Mutating a nanobody against an NlpC/P60 family protein

The target was an NlpC/P60 family protein from Micrococcales, possibly a single domain of it: MVAPPNGNVVQTAIAFARSQLGKPYVLGGAGPNTWDCSGLTMKAYAYAGVYIGAHSVNDQYYTARNKGQLVSYGAKQAGDLIFWGSGPGDFYHVGIYIGNGQMIAAPTEGDVVKVQSVWGSPWSQVARPSA

The starting nanobody, numbered sequentially rather than by an antibody scheme, was: QVQLQESGGGLVQAGGSLRLSCAASGSISRIFRMGWYRQAPGKQRELVAAIFSAGDTNYANSVKGRFTISRDNAANTVYLQMNSLKPEDTAVYYCNVVLVLLDGSFEPYWGQGTQVTVSS

Backbone model:
Amino acid sequence: MVAPPNGNVVQTAIAFARSQLGKPYVLGGAGPNTWDCSGLTMKAYAYAGVYIGAHSVNDQYYTARNKGQLVSYGAKQAGDLIFWGSGPGDFYHVGIYIGNGQMIAAPTEGDVVKVQSVWGSPWSQVARPSA
Amino acid sequence: QVQLQESGGGLVQAGGSLRLSCAASGSISRIFRMGWYRQAPGKQRELVAAIFSAGDTNYANSVKGRFTISRDNAANTVYLQMNSLKPEDTAVYYCNVVLVLLDGSFEPYWGQGTQVTVSS
Repeated sequence: MVAPPNGNVVQTAIAFARSQLGKPYVLGGAGPNTWDCSGLTMKAYAYAGVYIGAHSVNDQYYTARNKGQLVSYGAKQAGDLIFWGSGPGDFYHVGIYIGNGQMIAAPTEGDVVKVQSVWGSPWSQVARPSA
Repeated sequence: QVQLQESGGGLVQAGGSLRLSCAASGSISRIFRMGWYRQAPGKQRELVAAIFSAGDTNYANSVKGRFTISRDNAANTVYLQMNSLKPEDTAVYYCNVVLVLLDGSFEPYWGQGTQVTVSS
């Protein structure tokens, strides 16, 4: 992990995401009232002053790769983006890791922005936008 | 409410340099992005350069290597250093500042524009 730019990028992005807890998931949502997974990550980091990519899970992975901000999943830290899917170009979900095996995410239609345990088999790398 | 004041335009010979400045004042909350767009006669407005508040930059291909965007956070001011100017760079240059609100909304502001004219 590299230090956050200008101090508290990670804390700011996570605080933004926490302030959205309970808001409904709607595909294509990017705030203020509804969110999808990549809309939440995009705006949380935008609030912290960081461009992480467009409103697209795959674009956010590619943006991190292009900036040299991918790290091993086993080295994940709070603020990192966790990806699900079969690989680059085929990612379908992203969440913000908050430590202790937990993340904040907008999970799917019919659900809300929530804190939840990291589930399933995430991709072998995470993105660290605060790097 | 944010007001933007551009300065630094003018007439310059090809190969010369200019430095544009844009000072933001008023109720400045959280800045996401500051940047410069330009519009030549008969053409659409185009992005020239942007700088995000965490430091990343983005440039149009036509200006890479010749133009440099930077900012002074204490003065809420963004700069565009334009070197190796060409007649094709002739345009009105507009400052753009995008705020990000607590609810995630983007709030853009535009300057009035400053003329840059590059003679051959």

All structures and changes in binding described here were computed, not measured.

The first mutant was S29F/F32Y/V98I. In the nanobody's CDR1, F32 rested against target A46, G49 and Y51, while S29 and CDR3's V98 had no steady contact. Predicted affinity fell far below that of the starting design, which remained the reference, the design to beat. The mutant could not be placed reliably on the target, and no single mutation could be blamed.

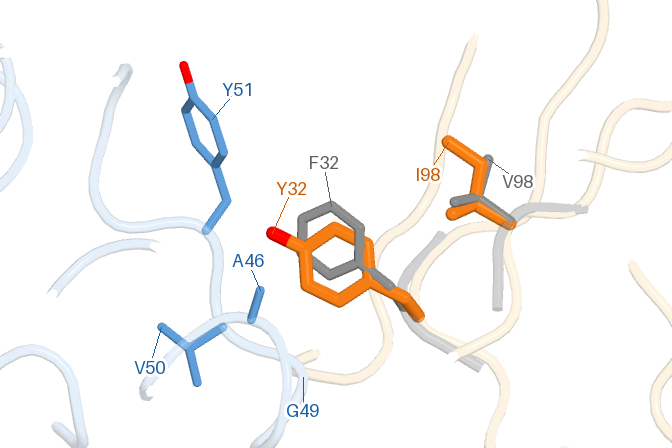
F32Y and V98I overlaid on the reference pose near target A46, G49 and Y51, with old side chains gray, new ones orange and target residues blue. Each close-up shows one of several predicted models, with close polar atoms joined by dashes; some don't hold up in repeat predictions, and the text doesn't count them.

D56M/D103V/F106Q changed three contacting residues. D56 in CDR2 formed a salt bridge with target K67, while in CDR3, D103 touched target P32 and F106 lay against target K43 and A46. Judged against the reference, modelled binding was weaker, with no dependable pose. Losing the charge pair or the aromatic ring could have contributed.

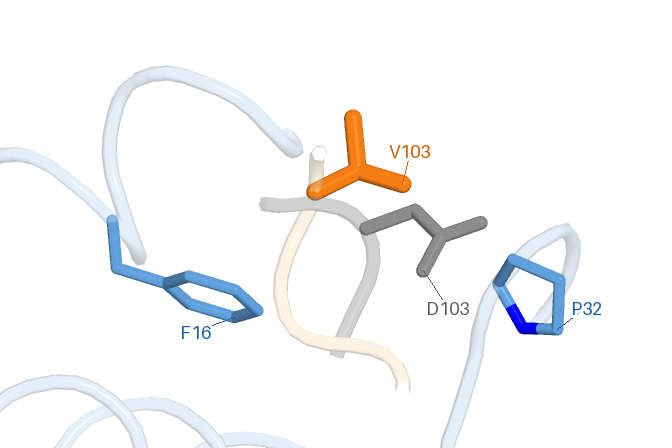
D103V overlaid on the reference pose near target F16 and P32.

D56E lengthened the acidic partner of target K67 by one carbon. With this mutation, affinity was predicted to rise, and the mutant became the reference. E56 kept the salt bridge, and the nanobody's A54 shifted its packing from target V50 to G49. The longer side chain may have reached the lysine while letting CDR2 settle more comfortably.

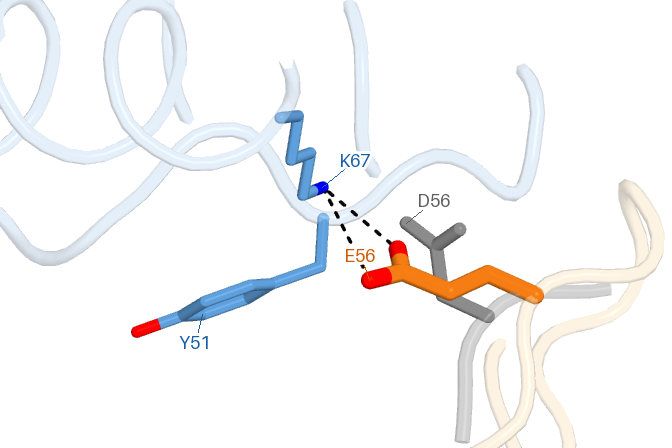
D56E with target Y51 and K67.

Next came F52Y/D103N/S105V. F52 in CDR2 leaned on target Y51, D103 met target P32, and S105 only grazed that proline. This mutant's computed affinity rose above the reference, and all three mutations were carried forward. Y52 and N103 kept their predecessors' contacts, and V105 now packed against target P32, plausibly because valine suits a nonpolar proline ring better than serine does. Elsewhere, L102 gained a backbone hydrogen bond to target Q20, and V100 lost contact with target A46. This comparison alone could not divide the credit.

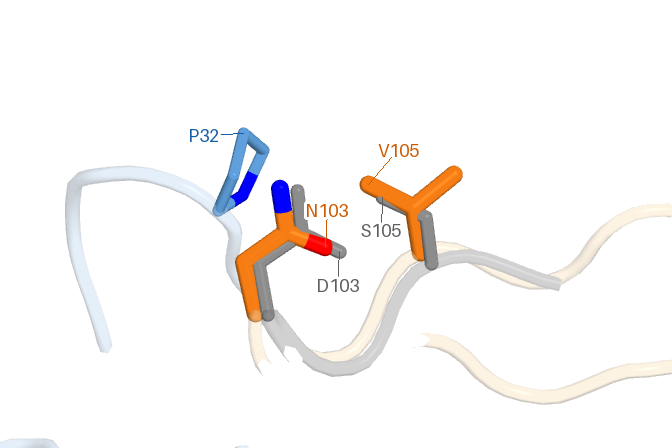
D103N and S105V with target P32.

F32A removed the ring that lay across target A46, G49 and Y51, where a helix gives way to a loop. The prediction was a steep decline from the reference. No credible complex emerged, probably because a methyl group could not cover the surface that the ring had covered.

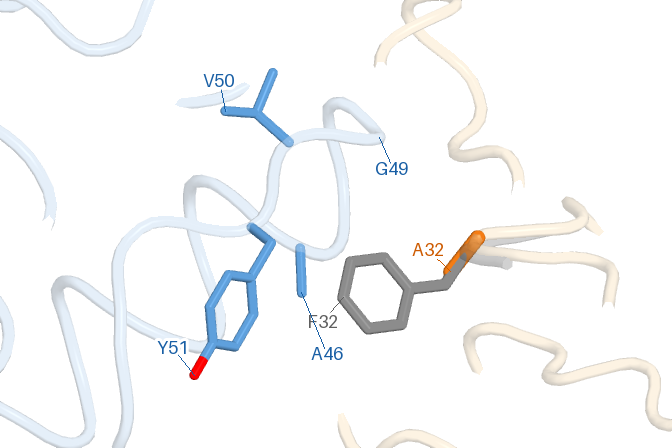
F32A overlaid on the reference pose near target A46, G49 and Y51.

G104N added a side chain to the CDR3 glycine whose backbone hydrogen-bonded to target K43. Compared with the reference, predicted binding was greatly diminished, and the nanobody's placement became uncertain. Glycine fits tight spaces and allows unusual backbone angles, and either property may have been needed here.

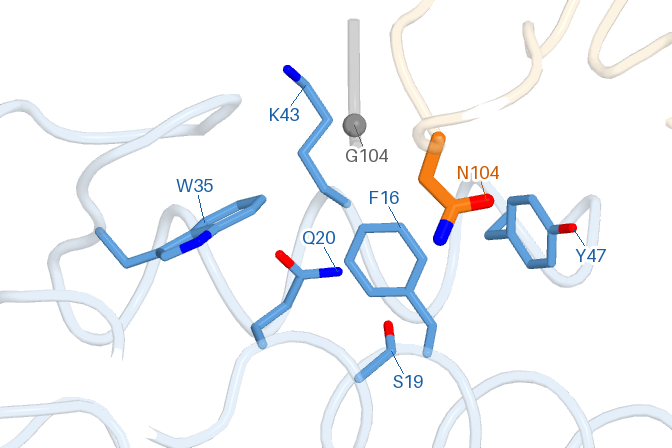
G104N overlaid on the reference pose near target F16, W35 and K43.

N103P put a proline where asparagine touched target P32. With proline there, affinity was expected to fall sharply. No trustworthy pose was found. Proline restricts the backbone and lacks an amide hydrogen, so it may have distorted the stretch between L102 and G104, both of which bonded to the target through their backbones.

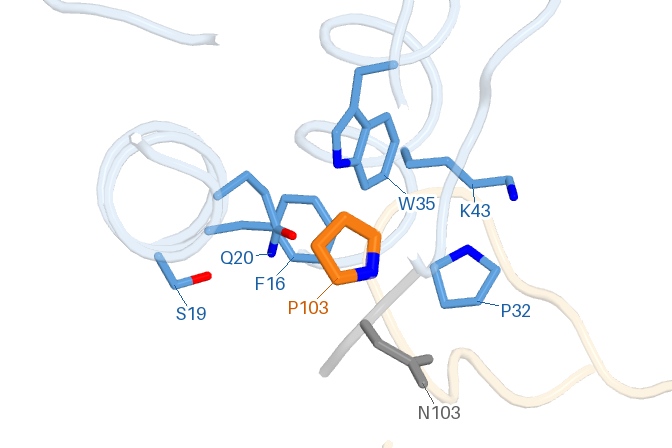
N103P overlaid on the reference pose near target Q20, P32 and K43.

A54N enlarged a CDR2 alanine that sat against target G49 and shared a backbone-to-backbone hydrogen bond with it. The mutant's modelled affinity sank far below the reference, with no well-defined complex. Two backbones so close together probably left little room for asparagine.

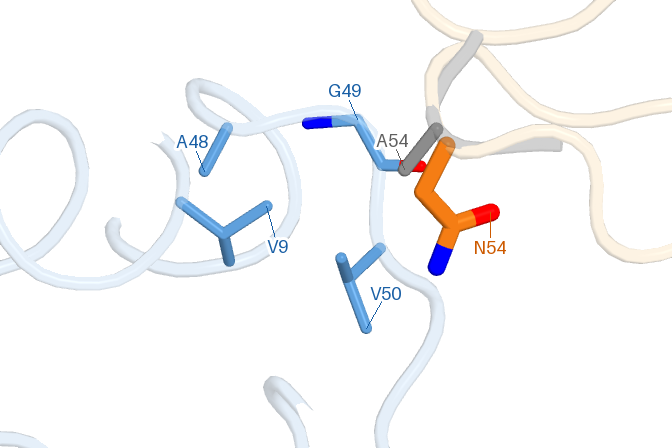
A54N overlaid on the reference pose near target V9, A48, G49 and V50.

Y52F restored the original residue against target Y51, removing only a hydroxyl. The result was a large predicted decline, and the pose was no longer reliable. Tyrosine therefore seemed to matter alongside N103 and V105, although earlier designs had docked with phenylalanine. The contacts did not explain this, since no hydrogen bond from that hydroxyl to the target had appeared.

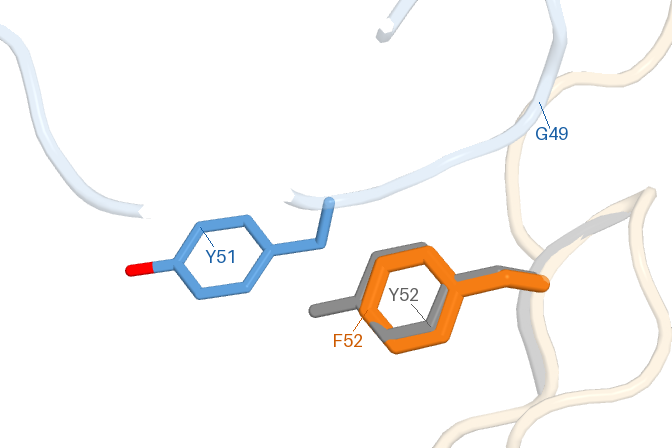
Y52F overlaid on the reference pose near target G49 and Y51.

L101N replaced a CDR3 leucine that only brushed target F16 and Y47. Judged against the reference, it improved predicted binding, and this mutant became the new reference. N101 remained just as peripheral, but nearby N103 gained a hydrogen bond to target K23. The benefit was probably indirect, perhaps through a small change in the loop's preferred shape.

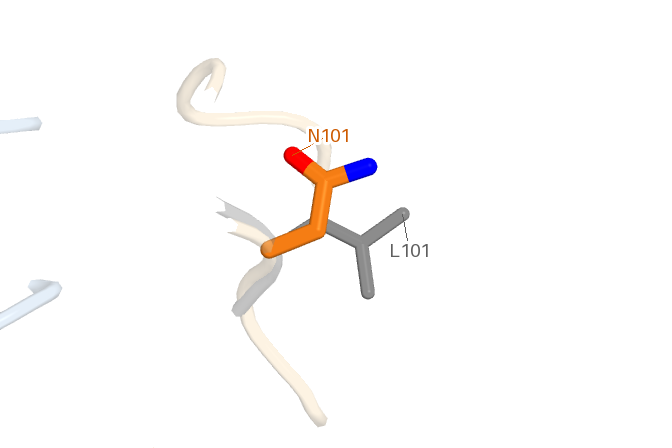
L101N, with no target residue near enough to be drawn.

Y52F/A54V/L102Q altered the nanobody's contacts with target Y51 and G49, along with the leucine that lay on target Y47 and bonded through its backbone to target Q20. With all three, affinity was predicted to drop steeply, and no convincing pose remained. Y52F had already been costly alone, so the effect of a polar residue at 102 could not be separated out.

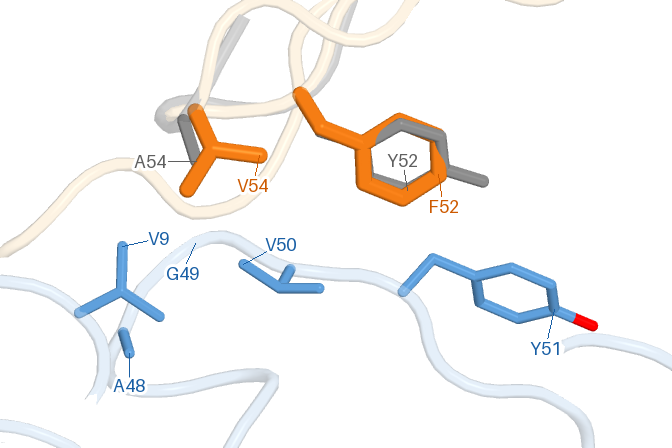
A54V and Y52F overlaid on the reference pose near target G49, V50 and Y51.

F32Y, now by itself, added a hydroxyl to the ring touching target A46, G49 and Y51. Computed affinity stayed about level with the reference, which kept F32. Tyrosine still met target A46 and G49, though no longer Y51, suggesting that the ring did most of its job either way. This hinted that the first mutant had suffered from its other mutations or their combination, although the surrounding sequence had since changed.

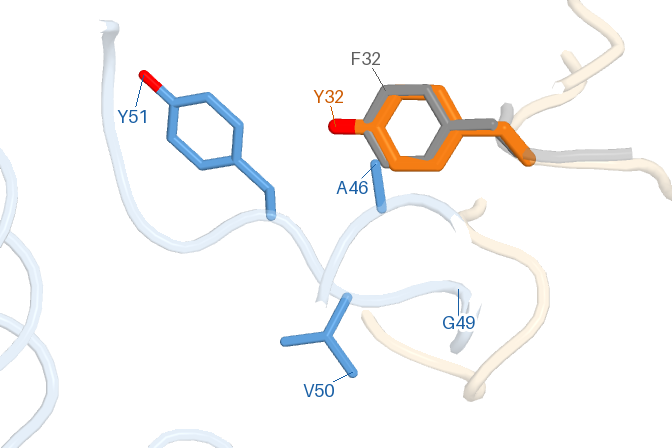
F32Y with target A46, G49, V50 and Y51.

A54V, also alone, put a branched side chain in place of the alanine paired with target G49. The prediction was a large decline from the reference. Valine touched target G49 and V50, but the hydrogen bond between the backbones was gone. Extra bulk probably pushed them apart, which would also fit the result for asparagine.

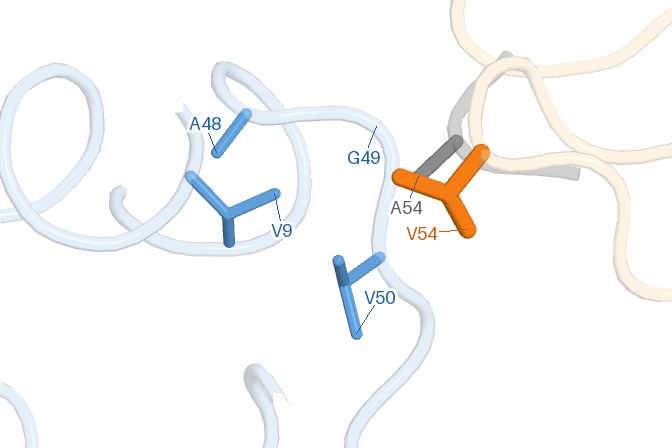
A54V with target V9, A48, G49 and V50.

G104L placed a large nonpolar side chain on the glycine bonded to target K43. Relative to the reference, modelled binding was much weaker. Leucine reached target F16, but the bond to target K43 disappeared, as did those from L102 to target Q20 and from N103 to target K23. With both a polar and a nonpolar replacement faring badly, the loop seemed to need glycine's size or flexibility.

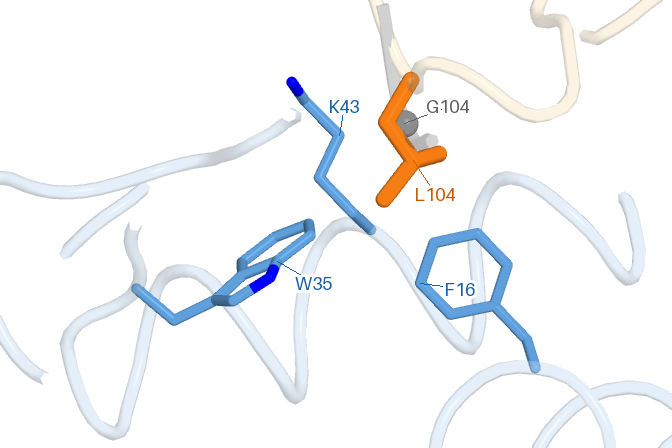
G104L with target F16, W35 and K43.

N103L exchanged the asparagine that touched target P32 and hydrogen-bonded to target K23 for a nonpolar residue of similar shape. With leucine there, affinity was expected to fall. The proline contact survived but the hydrogen bond did not, the likely cost of a side chain with no oxygen to offer the lysine.

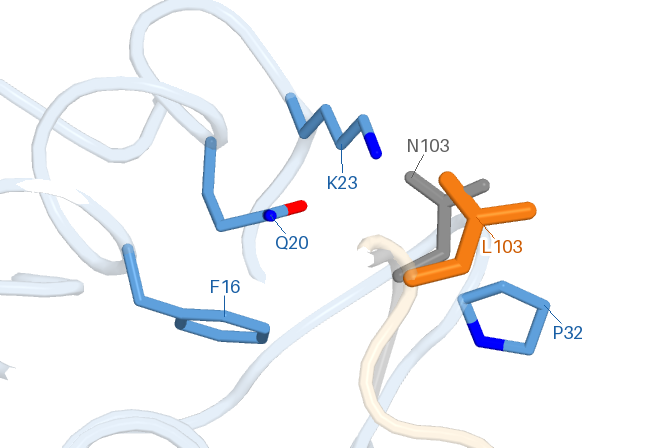
N103L with target F16, Q20, K23 and P32.

F32I swapped the ring on target A46, G49 and Y51 for a branched aliphatic group. Its predicted affinity sank far below the reference, and the complex could not be modelled with confidence. Being hydrophobic was apparently not enough at this position.

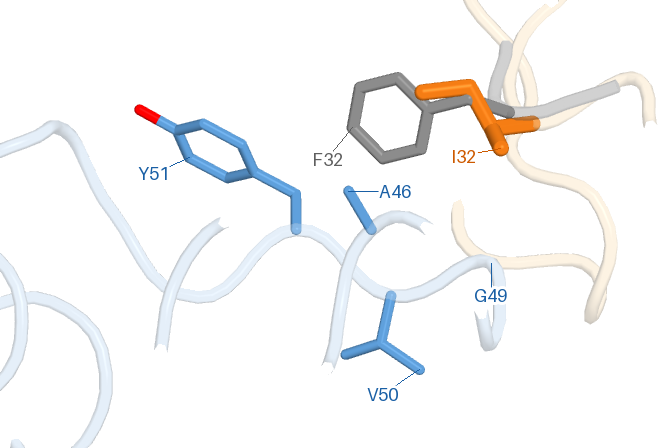
F32I overlaid on the reference pose near target A46, G49 and Y51.

R30Y/S53N/F106L involved all three CDRs. R30 lay against target Y47 and hydrogen-bonded to both its side chain and its backbone, S53 skimmed target G49, and F106 covered target K43 and A46. The computed outcome was a severe decline, without a reliable pose. Losing arginine's hydrogen bonds was a plausible cause, but none of these mutations was tested alone.

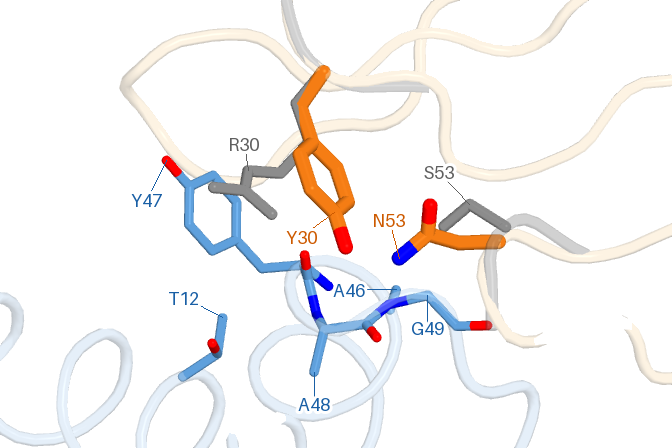
R30Y and S53N overlaid on the reference pose near target T12, Y47 and G49.

F32L set leucine in place of the ring against target A46, G49 and Y51. Judged against the reference, predicted binding was far poorer, and no clear docking arrangement emerged. Alanine, isoleucine and leucine had all lost heavily where tyrosine held level, which pointed to a need for a flat aromatic face.

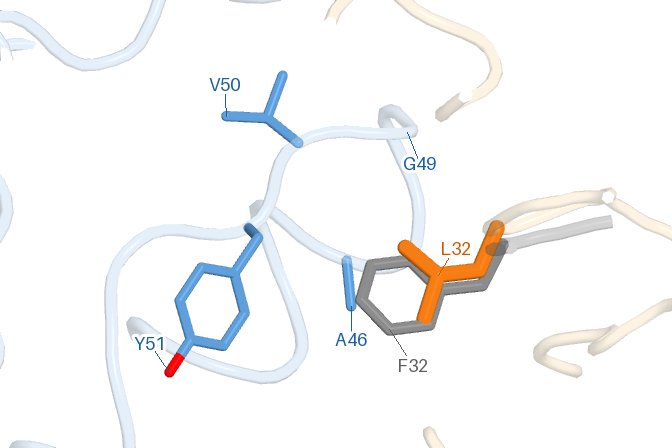
F32L with target A46, G49, V50 and Y51.

The best design overall carried F52Y/D56E/L101N/D103N/S105V. It was predicted to bind far better than the starting nanobody, with moderate confidence in its modelled interface.

Its sequence was: QVQLQESGGGLVQAGGSLRLSCAASGSISRIFRMGWYRQAPGKQRELVAAIYSAGETNYANSVKGRFTISRDNAANTVYLQMNSLKPEDTAVYYCNVVLVNLNGVFEPYWGQGTQVTVSS

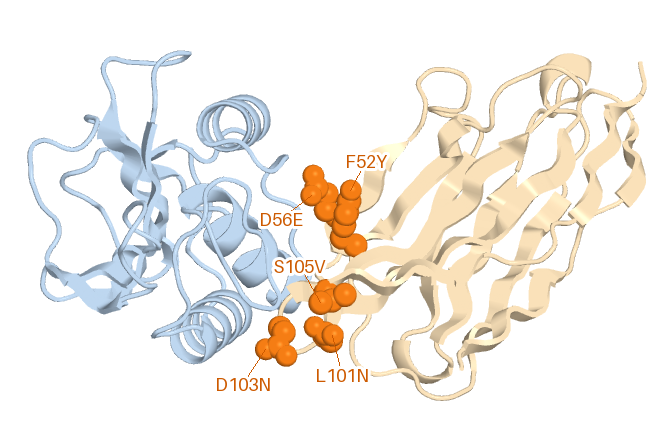
The whole final complex, with the target pale blue, the nanobody pale orange and side chains that differ from the start as orange spheres.

Along the target's stretch from A46 to Y51, the predictions favored a binder with an aromatic ring at 32, tyrosine at 52 and a small alanine at 54 that let the backbones pair. Glutamate at 56 suited target K67 better than aspartate. The binder's R30, V100 and L102 lay against target Y47, and its F106 covered target K43 and A46, although none of those four binder positions was varied alone.

In CDR3, the predictions favored asparagine over leucine at 101, a hydrogen-bonding asparagine at 103 for target K23, and glycine at 104 for the backbone bond to target K43. Valine at 105 added packing against target P32, though its own contribution was never isolated. The changes to avoid were aliphatic residues at 32, removal of the hydroxyl at 52, proline or leucine at 103, and extra bulk at 54 or 104, where new nonpolar contacts did not make up for lost hydrogen bonds in the models.